Scientist: What surface does this 63-residue minibinder cover on its target, a SWIM-type domain-containing protein from Cyanophyceae?

The target sequence is: MSNNYFFSVRAAERITSKKVKRVSLWRNGAVLVHFKDGKINTVDPLDFQRDFVDFRQQKSREILLRRITKTLYACKSAVHEKVYSVVVEPDGLRCNCKDWEIQLEEELQRPCCKHCYAVLRDLGCSSLQDYLKMPF

The starting binder is: SKFLIAIVIAMLAWYQPELPDNPKVIEAASLFKDFRKDGMKDEKLLQKIYNILEDVGDEANDN

Predicted complex (target, then binder):
Amino acid sequence: MSNNYFFSVRAAERITSKKVKRVSLWRNGAVLVHFKDGKINTVDPLDFQRDFVDFRQQKSREILLRRITKTLYACKSAVHEKVYSVVVEPDGLRCNCKDWEIQLEEELQRPCCKHCYAVLRDLGCSSLQDYLKMPF
Amino acid sequence: SKFLIAIVIAMLAWYQPELPDNPKVIEAASLFKDFRKDGMKDEKLLQKIYNILEDVGDEANDN
Repeated sequence: MSNNYFFSVRAAERITSKKVKRVSLWRNGAVLVHFKDGKINTVDPLDFQRDFVDFRQQKSREILLRRITKTLYACKSAVHEKVYSVVVEPDGLRCNCKDWEIQLEEELQRPCCKHCYAVLRDLGCSSLQDYLKMPF
Repeated sequence: SKFLIAIVIAMLAWYQPELPDNPKVIEAASLFKDFRKDGMKDEKLLQKIYNILEDVGDEANDN
């Protein structure tokens, strides 16, 4: 019963550059990647942590923004019509997209979706941590 | 709720100039004007506005 959102097949495929059948967690914390060719490799959990951030930072470059107020952005991808909101708060950024909501539901410490990363860049920050250290 | 209000504002701010002839956008904008006029208290009306606008786009999650 692994946490599929963080340790996902798609993440493993990006990390390993191979087609992945499934990902499983061992009781010692090791992550096993089962490839479609039948091979199995251990992958460092830190690689998944880096991928989670890197992938969303990369995808954030596809996000169009309109700043409505000092604290409110409208966000959308160039290829989809759906518009999301990012609200800039003293303790973080909040978005109504499914990725942000799932990160919150999975109890990730500080949810940050691709829309949030796009807003952080517009604010002059490279990370949520940079934002939280700024004087207000 | 304040967050739902922010979502609707963001949607309308984008959709009205980009999709001015979309009947859902026109209806939602009219209802939001009524919502504001009535003091922004009618949560059922707010939810209705959001539901109308939610159908305008699609959603992707690559995780």

Colleague: It covers a largely nonpolar face of strands and the neighboring loops, mainly with its first helix. Binder Phe3 lies against target Val87, Arg94, Cys95 and Asn96, while binder Trp14 rests among target Leu64, Leu65, Arg66, Ala74, Lys76 and Val83. Every structure and effect on binding here comes from computation, not experiment.

Scientist: Each trial mutates the parent, the best binder so far. Which direction does binding move with Phe3→Met, Ile9→Lys, Glu59→Asp and Asp62→Met?

Colleague: Sharply downward, in the prediction. In the parent, Phe3 offers a flat ring to the patch around target Val87, and Ile9 meets target Ile68 and Leu72. Losing the ring or adding charge beside nonpolar residues could hurt, but the variant has no reliable placement to examine.

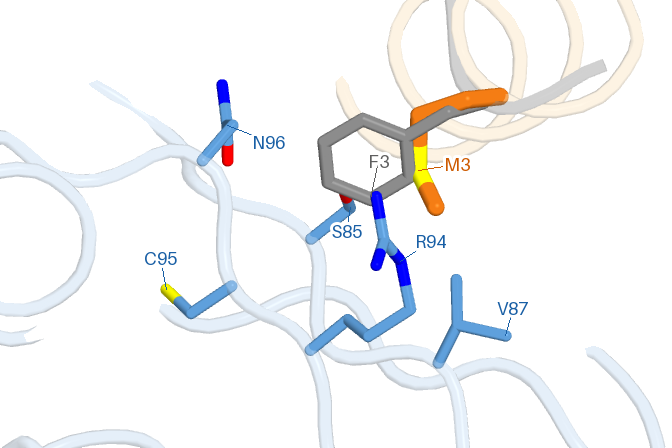
Phe3→Met near target Val87, Arg94 and Asn96, with the old side chain gray, the new one orange and target residues blue. Only one of the repeated predictions is pictured each time, with dashes for its possible hydrogen bonds; some don't hold up in repeat predictions, and the text doesn't count them.

Scientist: True or false: Ile7→Gln, Trp14→Tyr, Leu19→Phe and Gly57→Lys would cost some binding.

Colleague: True, a large loss is predicted, and how the variant sits is uncertain. Tyrosine may be too small to span the target from Leu64 to Val83 as tryptophan does, although the other mutations could share the blame.

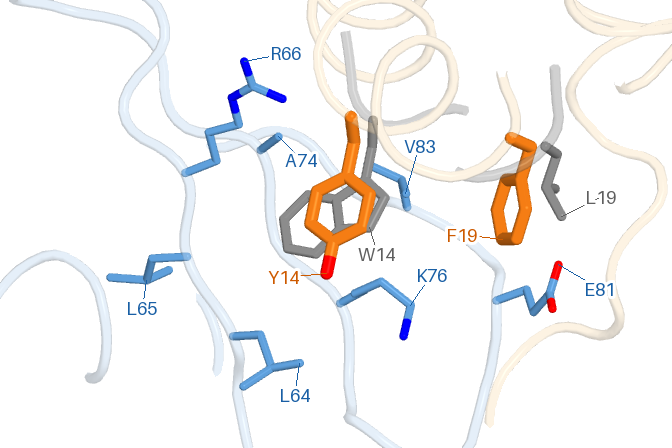
Trp14→Tyr and Leu19→Phe, with target Leu64, Arg66, Lys76, Glu81 and Val83.

Scientist: Does Met11→Ala improve complementarity at the interface?

Colleague: No, predicted binding is about unchanged, and the parent stays. Methionine only grazes target Val83, whereas alanine settles against it. Binder Asn22 gains a hydrogen bond to target Glu81, but binder Glu18 loses its salt bridge to target Arg66, so the changes may cancel.

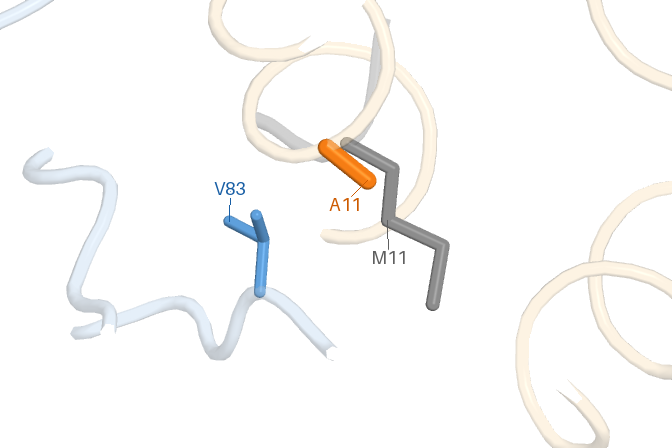
Met11→Ala beside target Val83.

Scientist: Would Phe3→Tyr, Ile7→Val, Trp14→Phe and Tyr50→Phe be a gain or a loss?

Colleague: A large predicted loss, with no dependable bound arrangement. These mutations look conservative, yet they alter both ends of the parent's main contact surface. A smaller ring at binder position 14 may cover the strands poorly, though this trial doesn't isolate that effect.

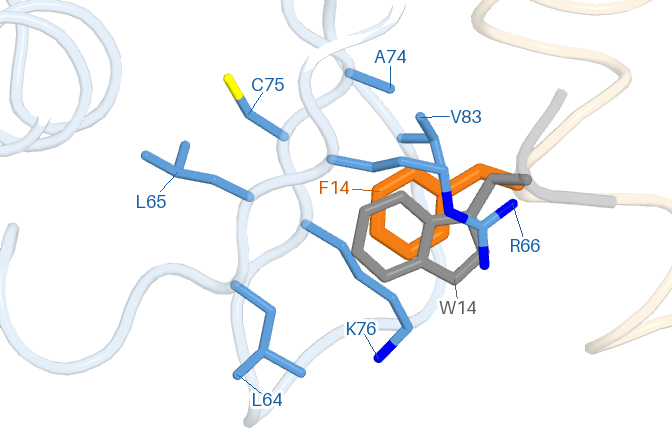
Trp14→Phe among target Leu64, Arg66, Ala74, Lys76 and Val83.

Scientist: I only have budget for variants that improve binding. Does Ile7→Leu with Met11→Ile, Ala13→Ile and Asp58→Asn qualify?

Colleague: It doesn't; computed binding falls steeply. The parent's Ile7 touches target Asn96, and its little Ala13 touches target Ile68. Reshaping or enlarging these side chains might keep the helix from seating, but the new contacts are too uncertain to tell.

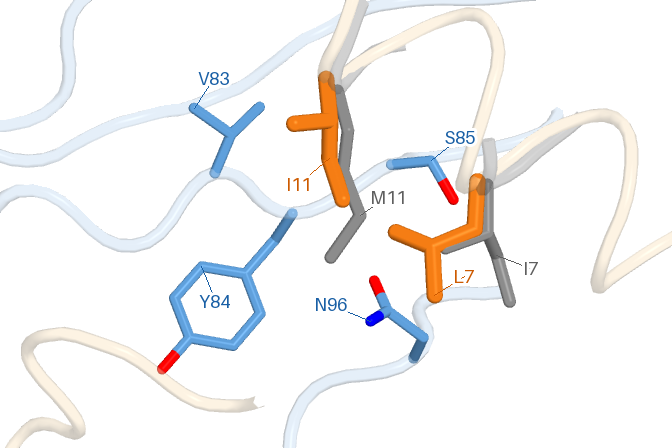
Ile7→Leu and Met11→Ile near target Val83, Tyr84, Ser85 and Asn96.

Scientist: Which way does binding go with Phe3→Trp, Gly57→Tyr, Glu59→Met and Ala60→Val?

Colleague: Downward, as modelled. Tryptophan keeps phenylalanine's partners, and binder Tyr57 reaches target Glu81 and Lys82. However, methionine gives up binder Glu59's hydrogen bond to the backbone of target Lys98. That loss, or a poorer fit of the larger ring, may outweigh the added packing.

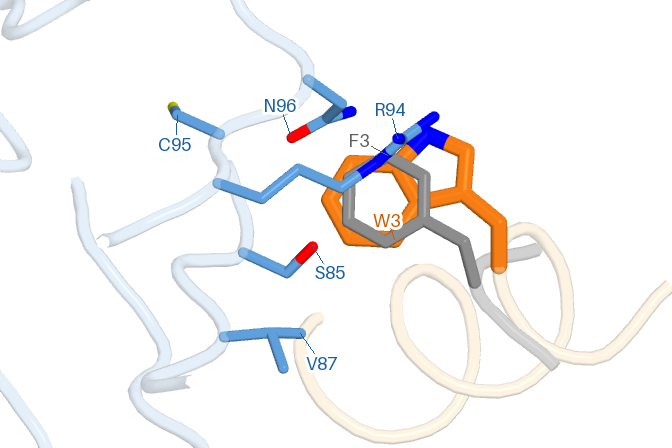
Phe3→Trp against target Val87, Arg94, Cys95 and Asn96.

Scientist: True or false: Ala13→Gly alone would weaken binding.

Colleague: True, predicted binding drops. The glycine backbone forms a hydrogen bond to target Arg66, but both binder position 13 and binder Ile9 lose their hold on target Ile68. Alanine's methyl probably helps through packing, and by favoring a helix more than glycine does.

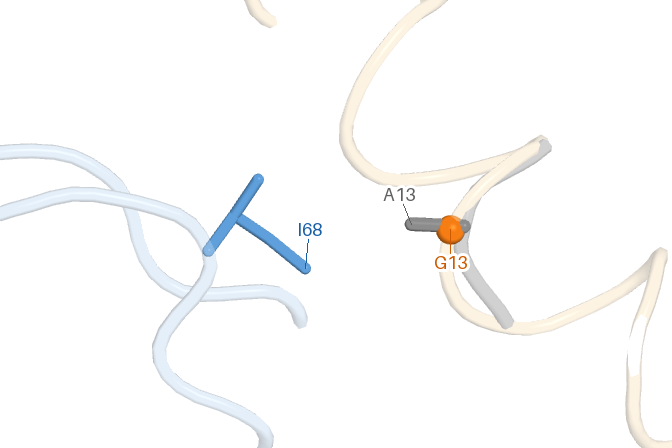
Ala13→Gly beside target Ile68.

Scientist: Do Ala10→Leu, Glu18→Leu, Glu54→Asp and Val56→Ala make a better fit?

Colleague: No, binding is predicted to be far worse, and no trustworthy placement emerges. The parent's Ala10 sits against target Ala74 and Ser85, where leucine may lack room. Leucine at binder position 18 also cannot make glutamate's salt bridge to target Arg66.

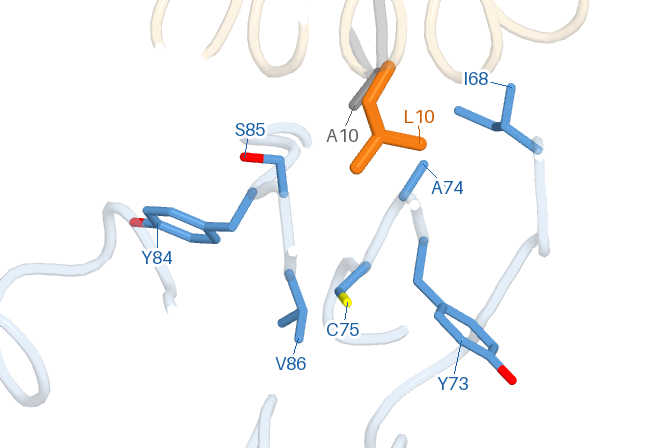
Ala10→Leu, with the variant overlaid on the parent's pose, near target Tyr73, Ala74, Cys75 and Ser85.

Scientist: Would Ile7→Thr be a gain or a loss?

Colleague: A large predicted gain, and this becomes the parent. Isoleucine rests against target Asn96; threonine keeps that contact while also touching and hydrogen bonding to target Ser85. A smaller branched side chain with a hydroxyl seems to suit this polar spot. Elsewhere, binder Ala10 reaches target Leu72, binder Trp14 reaches target Cys75, and binder Tyr50 bonds to target Asn96, although binder Tyr15 loses its bond to the backbone of target Glu81.

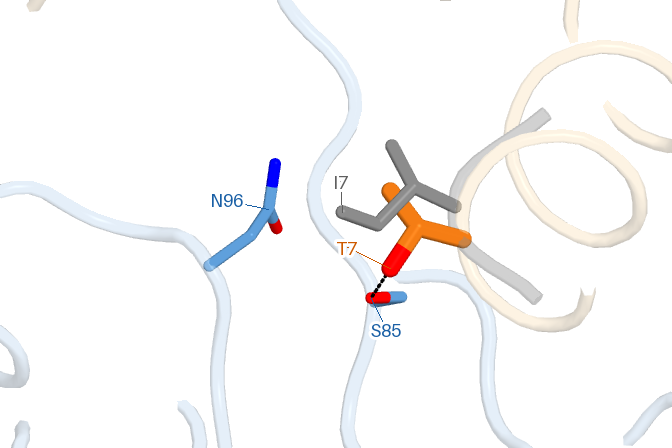
Ile7→Thr beside target Ser85 and Asn96.

Scientist: Does Phe3→Tyr with Ala6→Arg, Tyr50→Arg and Asp62→Asn earn a place in my budget?

Colleague: It doesn't; expected binding goes far down. Binder Tyr3 hydrogen bonds to target Glu89 but leaves target Cys95 and Asn96. The binder shifts, and its Thr7 loses packing, although its Arg6 adds contact with target Val87. Binder Tyr50's hydrogen bond also goes, as does binder Asp62's salt bridge to target Lys114. The new hydroxyl may draw the helix out of place.

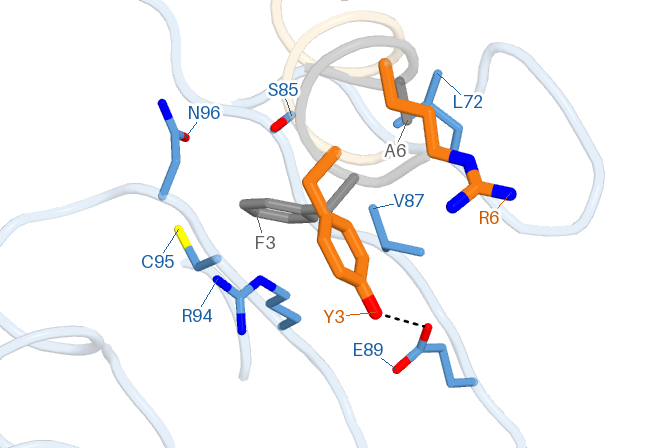
Phe3→Tyr and Ala6→Arg with target Leu72, Val87, Glu89, Arg94 and Asn96.

Scientist: Where does binding move with Lys41→Arg, Gly57→Ala, Glu59→Asp and Asn63→Gln?

Colleague: Nowhere much; the prediction stays about flat, so the parent remains. Binder Ala57 gains packing against target Glu81 and Lys82, while glutamine gives up binder Asn63's contacts with target Tyr5 and Arg56. Binder Arg41 and Asp59 have no lasting partners. Binder Tyr50's bond disappears too, suggesting it can be spared or offset.

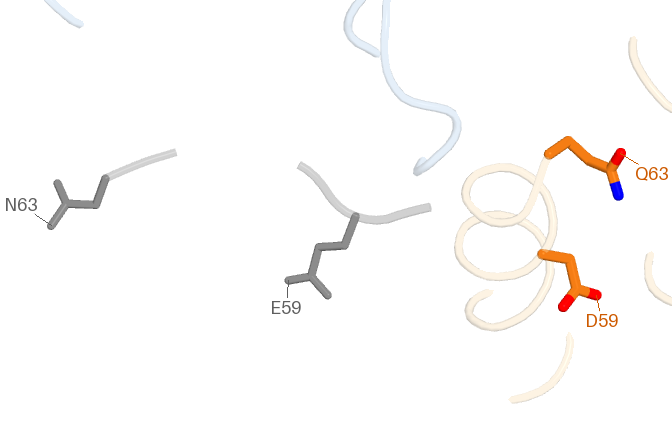
Asn63→Gln and Glu59→Asp, with the parent overlaid on the new pose and no target residue near enough to draw.

Scientist: True or false: Phe3→Tyr, Gly57→Lys, Glu59→Tyr and Ala60→Ile would sacrifice binding.

Colleague: True, and the computed loss is large. Binder Tyr3 again trades target Cys95 and Asn96 for Glu89, and binder Thr7 loses packing against target Ser85. Isoleucine also drops binder Ala60's contact with target His80. The repetition casts suspicion on tyrosine at position 3, though it never appears alone.

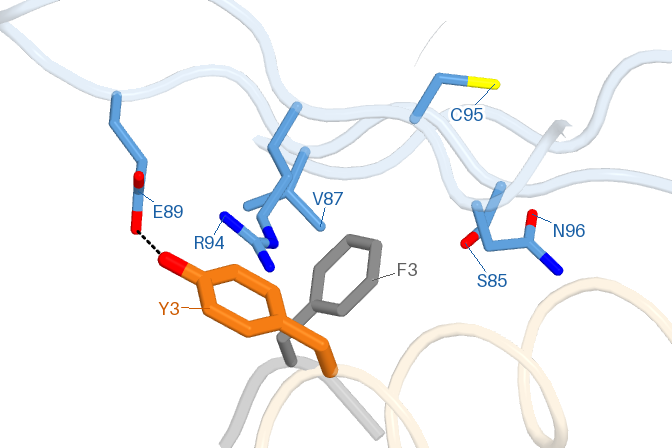
Phe3→Tyr with target Val87, Glu89, Arg94, Cys95 and Asn96.

Scientist: Is complementarity better with Ala10→Gly, Leu19→Thr, Asp58→Asn and Asp62→Arg?

Colleague: No, modelled binding worsens greatly. Glycine only skims target Leu72, Ala74 and Ser85, where alanine nestles, and binder Thr7 loses its hydrogen bond. The binder's two aspartates also take with them their bonds to target His80, Glu81 and Lys114. Considering the earlier leucine, alanine may be the size that position 10 needs, but both trials carry other mutations.

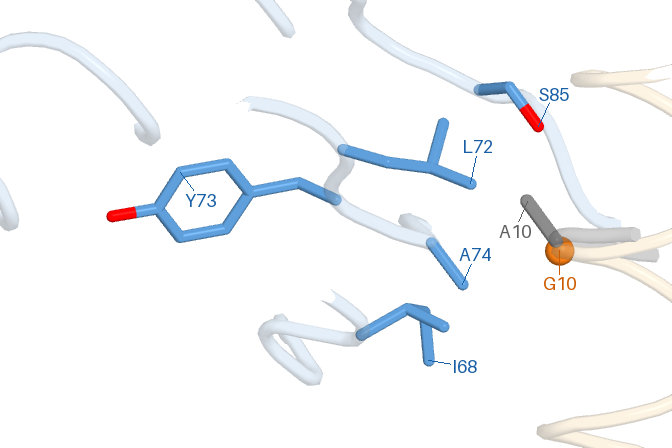
Ala10→Gly near target Leu72, Ala74 and Ser85.

Scientist: Gain or loss for Ala6→Lys, Thr7→Ile, Glu59→Asp and Asn63→Gln?

Colleague: A heavy loss, by prediction. Binder Lys6 adds contact with target Val87, but the restored Ile7 keeps only target Asn96 and abandons Ser85. That reversal is the likeliest cause, given threonine's effect alone and the presence of the last two mutations in an earlier neutral trial.

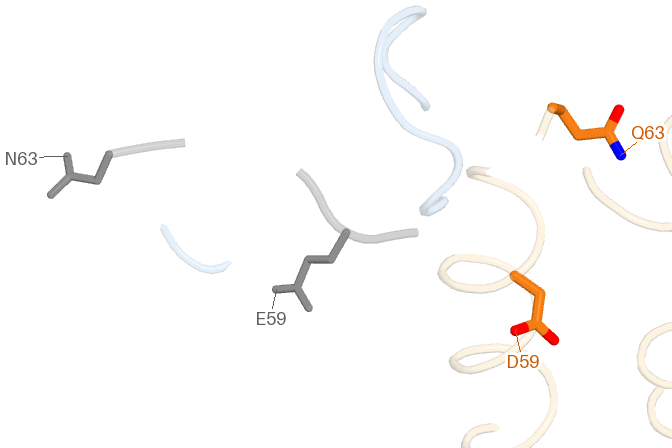
Asn63→Gln and Glu59→Asp, with the parent superimposed on the new pose and no target residue within drawing range.

Scientist: On my improvements-only budget, does Ala6→Lys with Pro17→Gln, Ala60→Leu and Asn61→Asp qualify?

Colleague: It qualifies; predicted binding goes up, and all four mutations pass into the parent. Binder Asn61 only brushes target Arg10, whereas aspartate lies against target His80 and Glu81 and hydrogen bonds to the backbone of Glu81 and Lys82. A carboxylate is well suited to a loop's exposed backbone amides.

Binder position 60 moves from target His80 to Glu81, and binder Lys6 stretches across target Leu72 and Val87, presumably using its hydrocarbon stem. Binder Gln17, like proline, hardly meets target Arg66. The gains apparently outweigh the tail's lost contacts with target Lys114 and Tyr5, but no single mutation can take the credit.

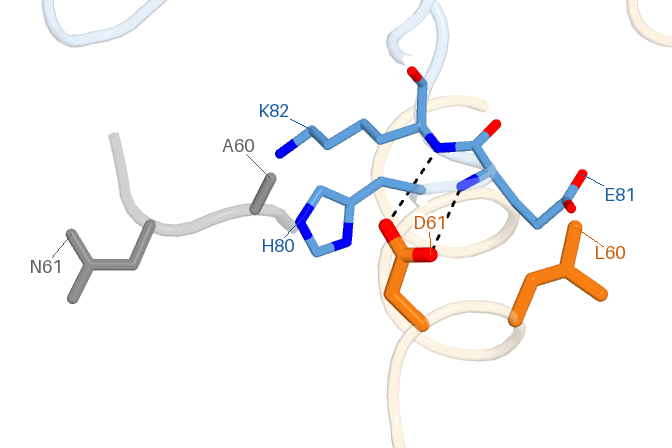
Asn61→Asp and Ala60→Leu near target His80, Glu81 and Lys82, with the earlier binder overlaid on the new pose.

Scientist: Which direction does Tyr15→Phe take binding?

Colleague: Far downward, in the model. The ring still rests on target Val83, but without the hydroxyl it cannot hydrogen bond to that residue's backbone. Binder Trp14 also loses target Cys75, and binder Asp61 loses target His80. The hydroxyl probably helps position the wider interface.

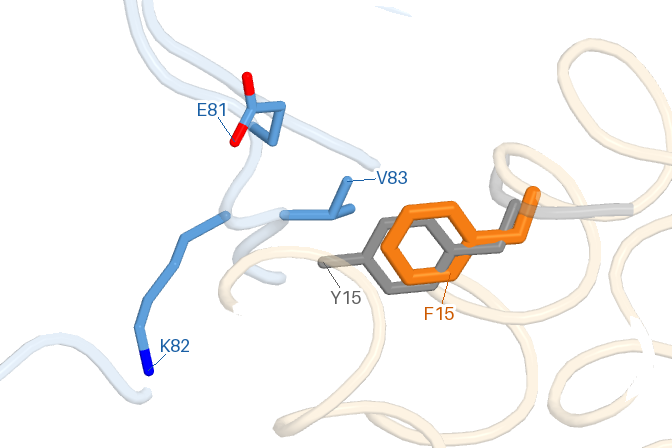
Tyr15→Phe beside target Glu81, Lys82 and Val83.

Scientist: True or false: Glu54→Leu would cost some binding.

Colleague: False; predicted binding is about the same, and the parent is kept. Glutamate's salt bridge to target Lys82 gives way to a glancing contact. That bridge may be worth little because water competes for the charges, or because the parent's Asp58 also pairs with that lysine.

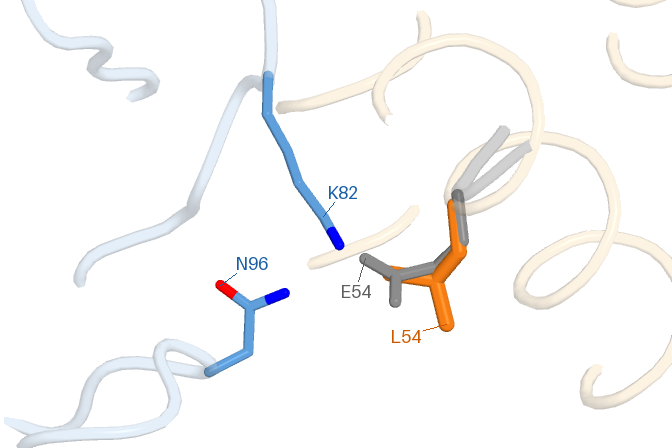
Glu54→Leu with target Lys82 and Asn96.

Scientist: Which design is best overall?

Colleague: The one carrying Ile7→Thr, Ala6→Lys, Pro17→Gln, Ala60→Leu and Asn61→Asp. It is predicted to bind far better than the start, with a confidently modelled interface.

Its sequence is: SKFLIKTVIAMLAWYQQELPDNPKVIEAASLFKDFRKDGMKDEKLLQKIYNILEDVGDELDDN

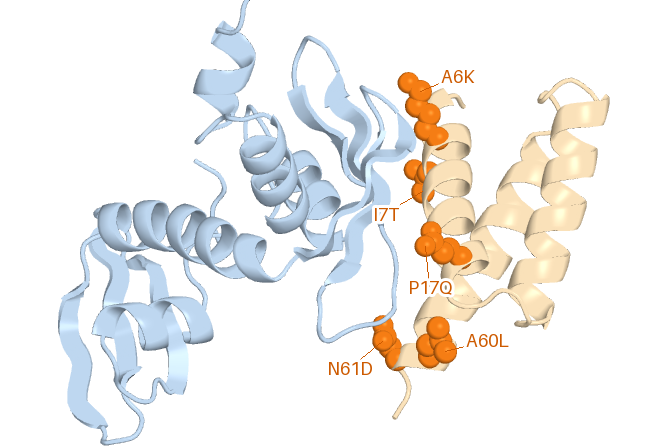
The whole final complex, with the target pale blue, the binder pale orange and side chains that differ from the start as orange spheres.

Scientist: So what does this target want from a binder?

Colleague: The predictions favor a helix lying close along the strands, with binder Phe3 on the patch around target Val87, a broad Trp14 beside target Ala74 and Val83, and alanines at binder positions 10 and 13. The clearest evidence is for two binder hydroxyls: Thr7 bonding to target Ser85, and Tyr15 to the backbone of target Val83. As part of a group, binder Leu60 and Asp61 are favored against the target's His80 to Lys82 loop, along with binder Lys6 over target Leu72 and Val87.

The predictions argue against removing either hydroxyl or putting glycine at binder position 13. Less certainly, because those mutations come in combinations, they disfavor replacing Phe3, shrinking Trp14 or resizing Ala10. Binder positions 11 and 54 appear more forgiving. Overall, they favor close nonpolar packing with polar groups placed where the target offers a hydrogen-bonding partner.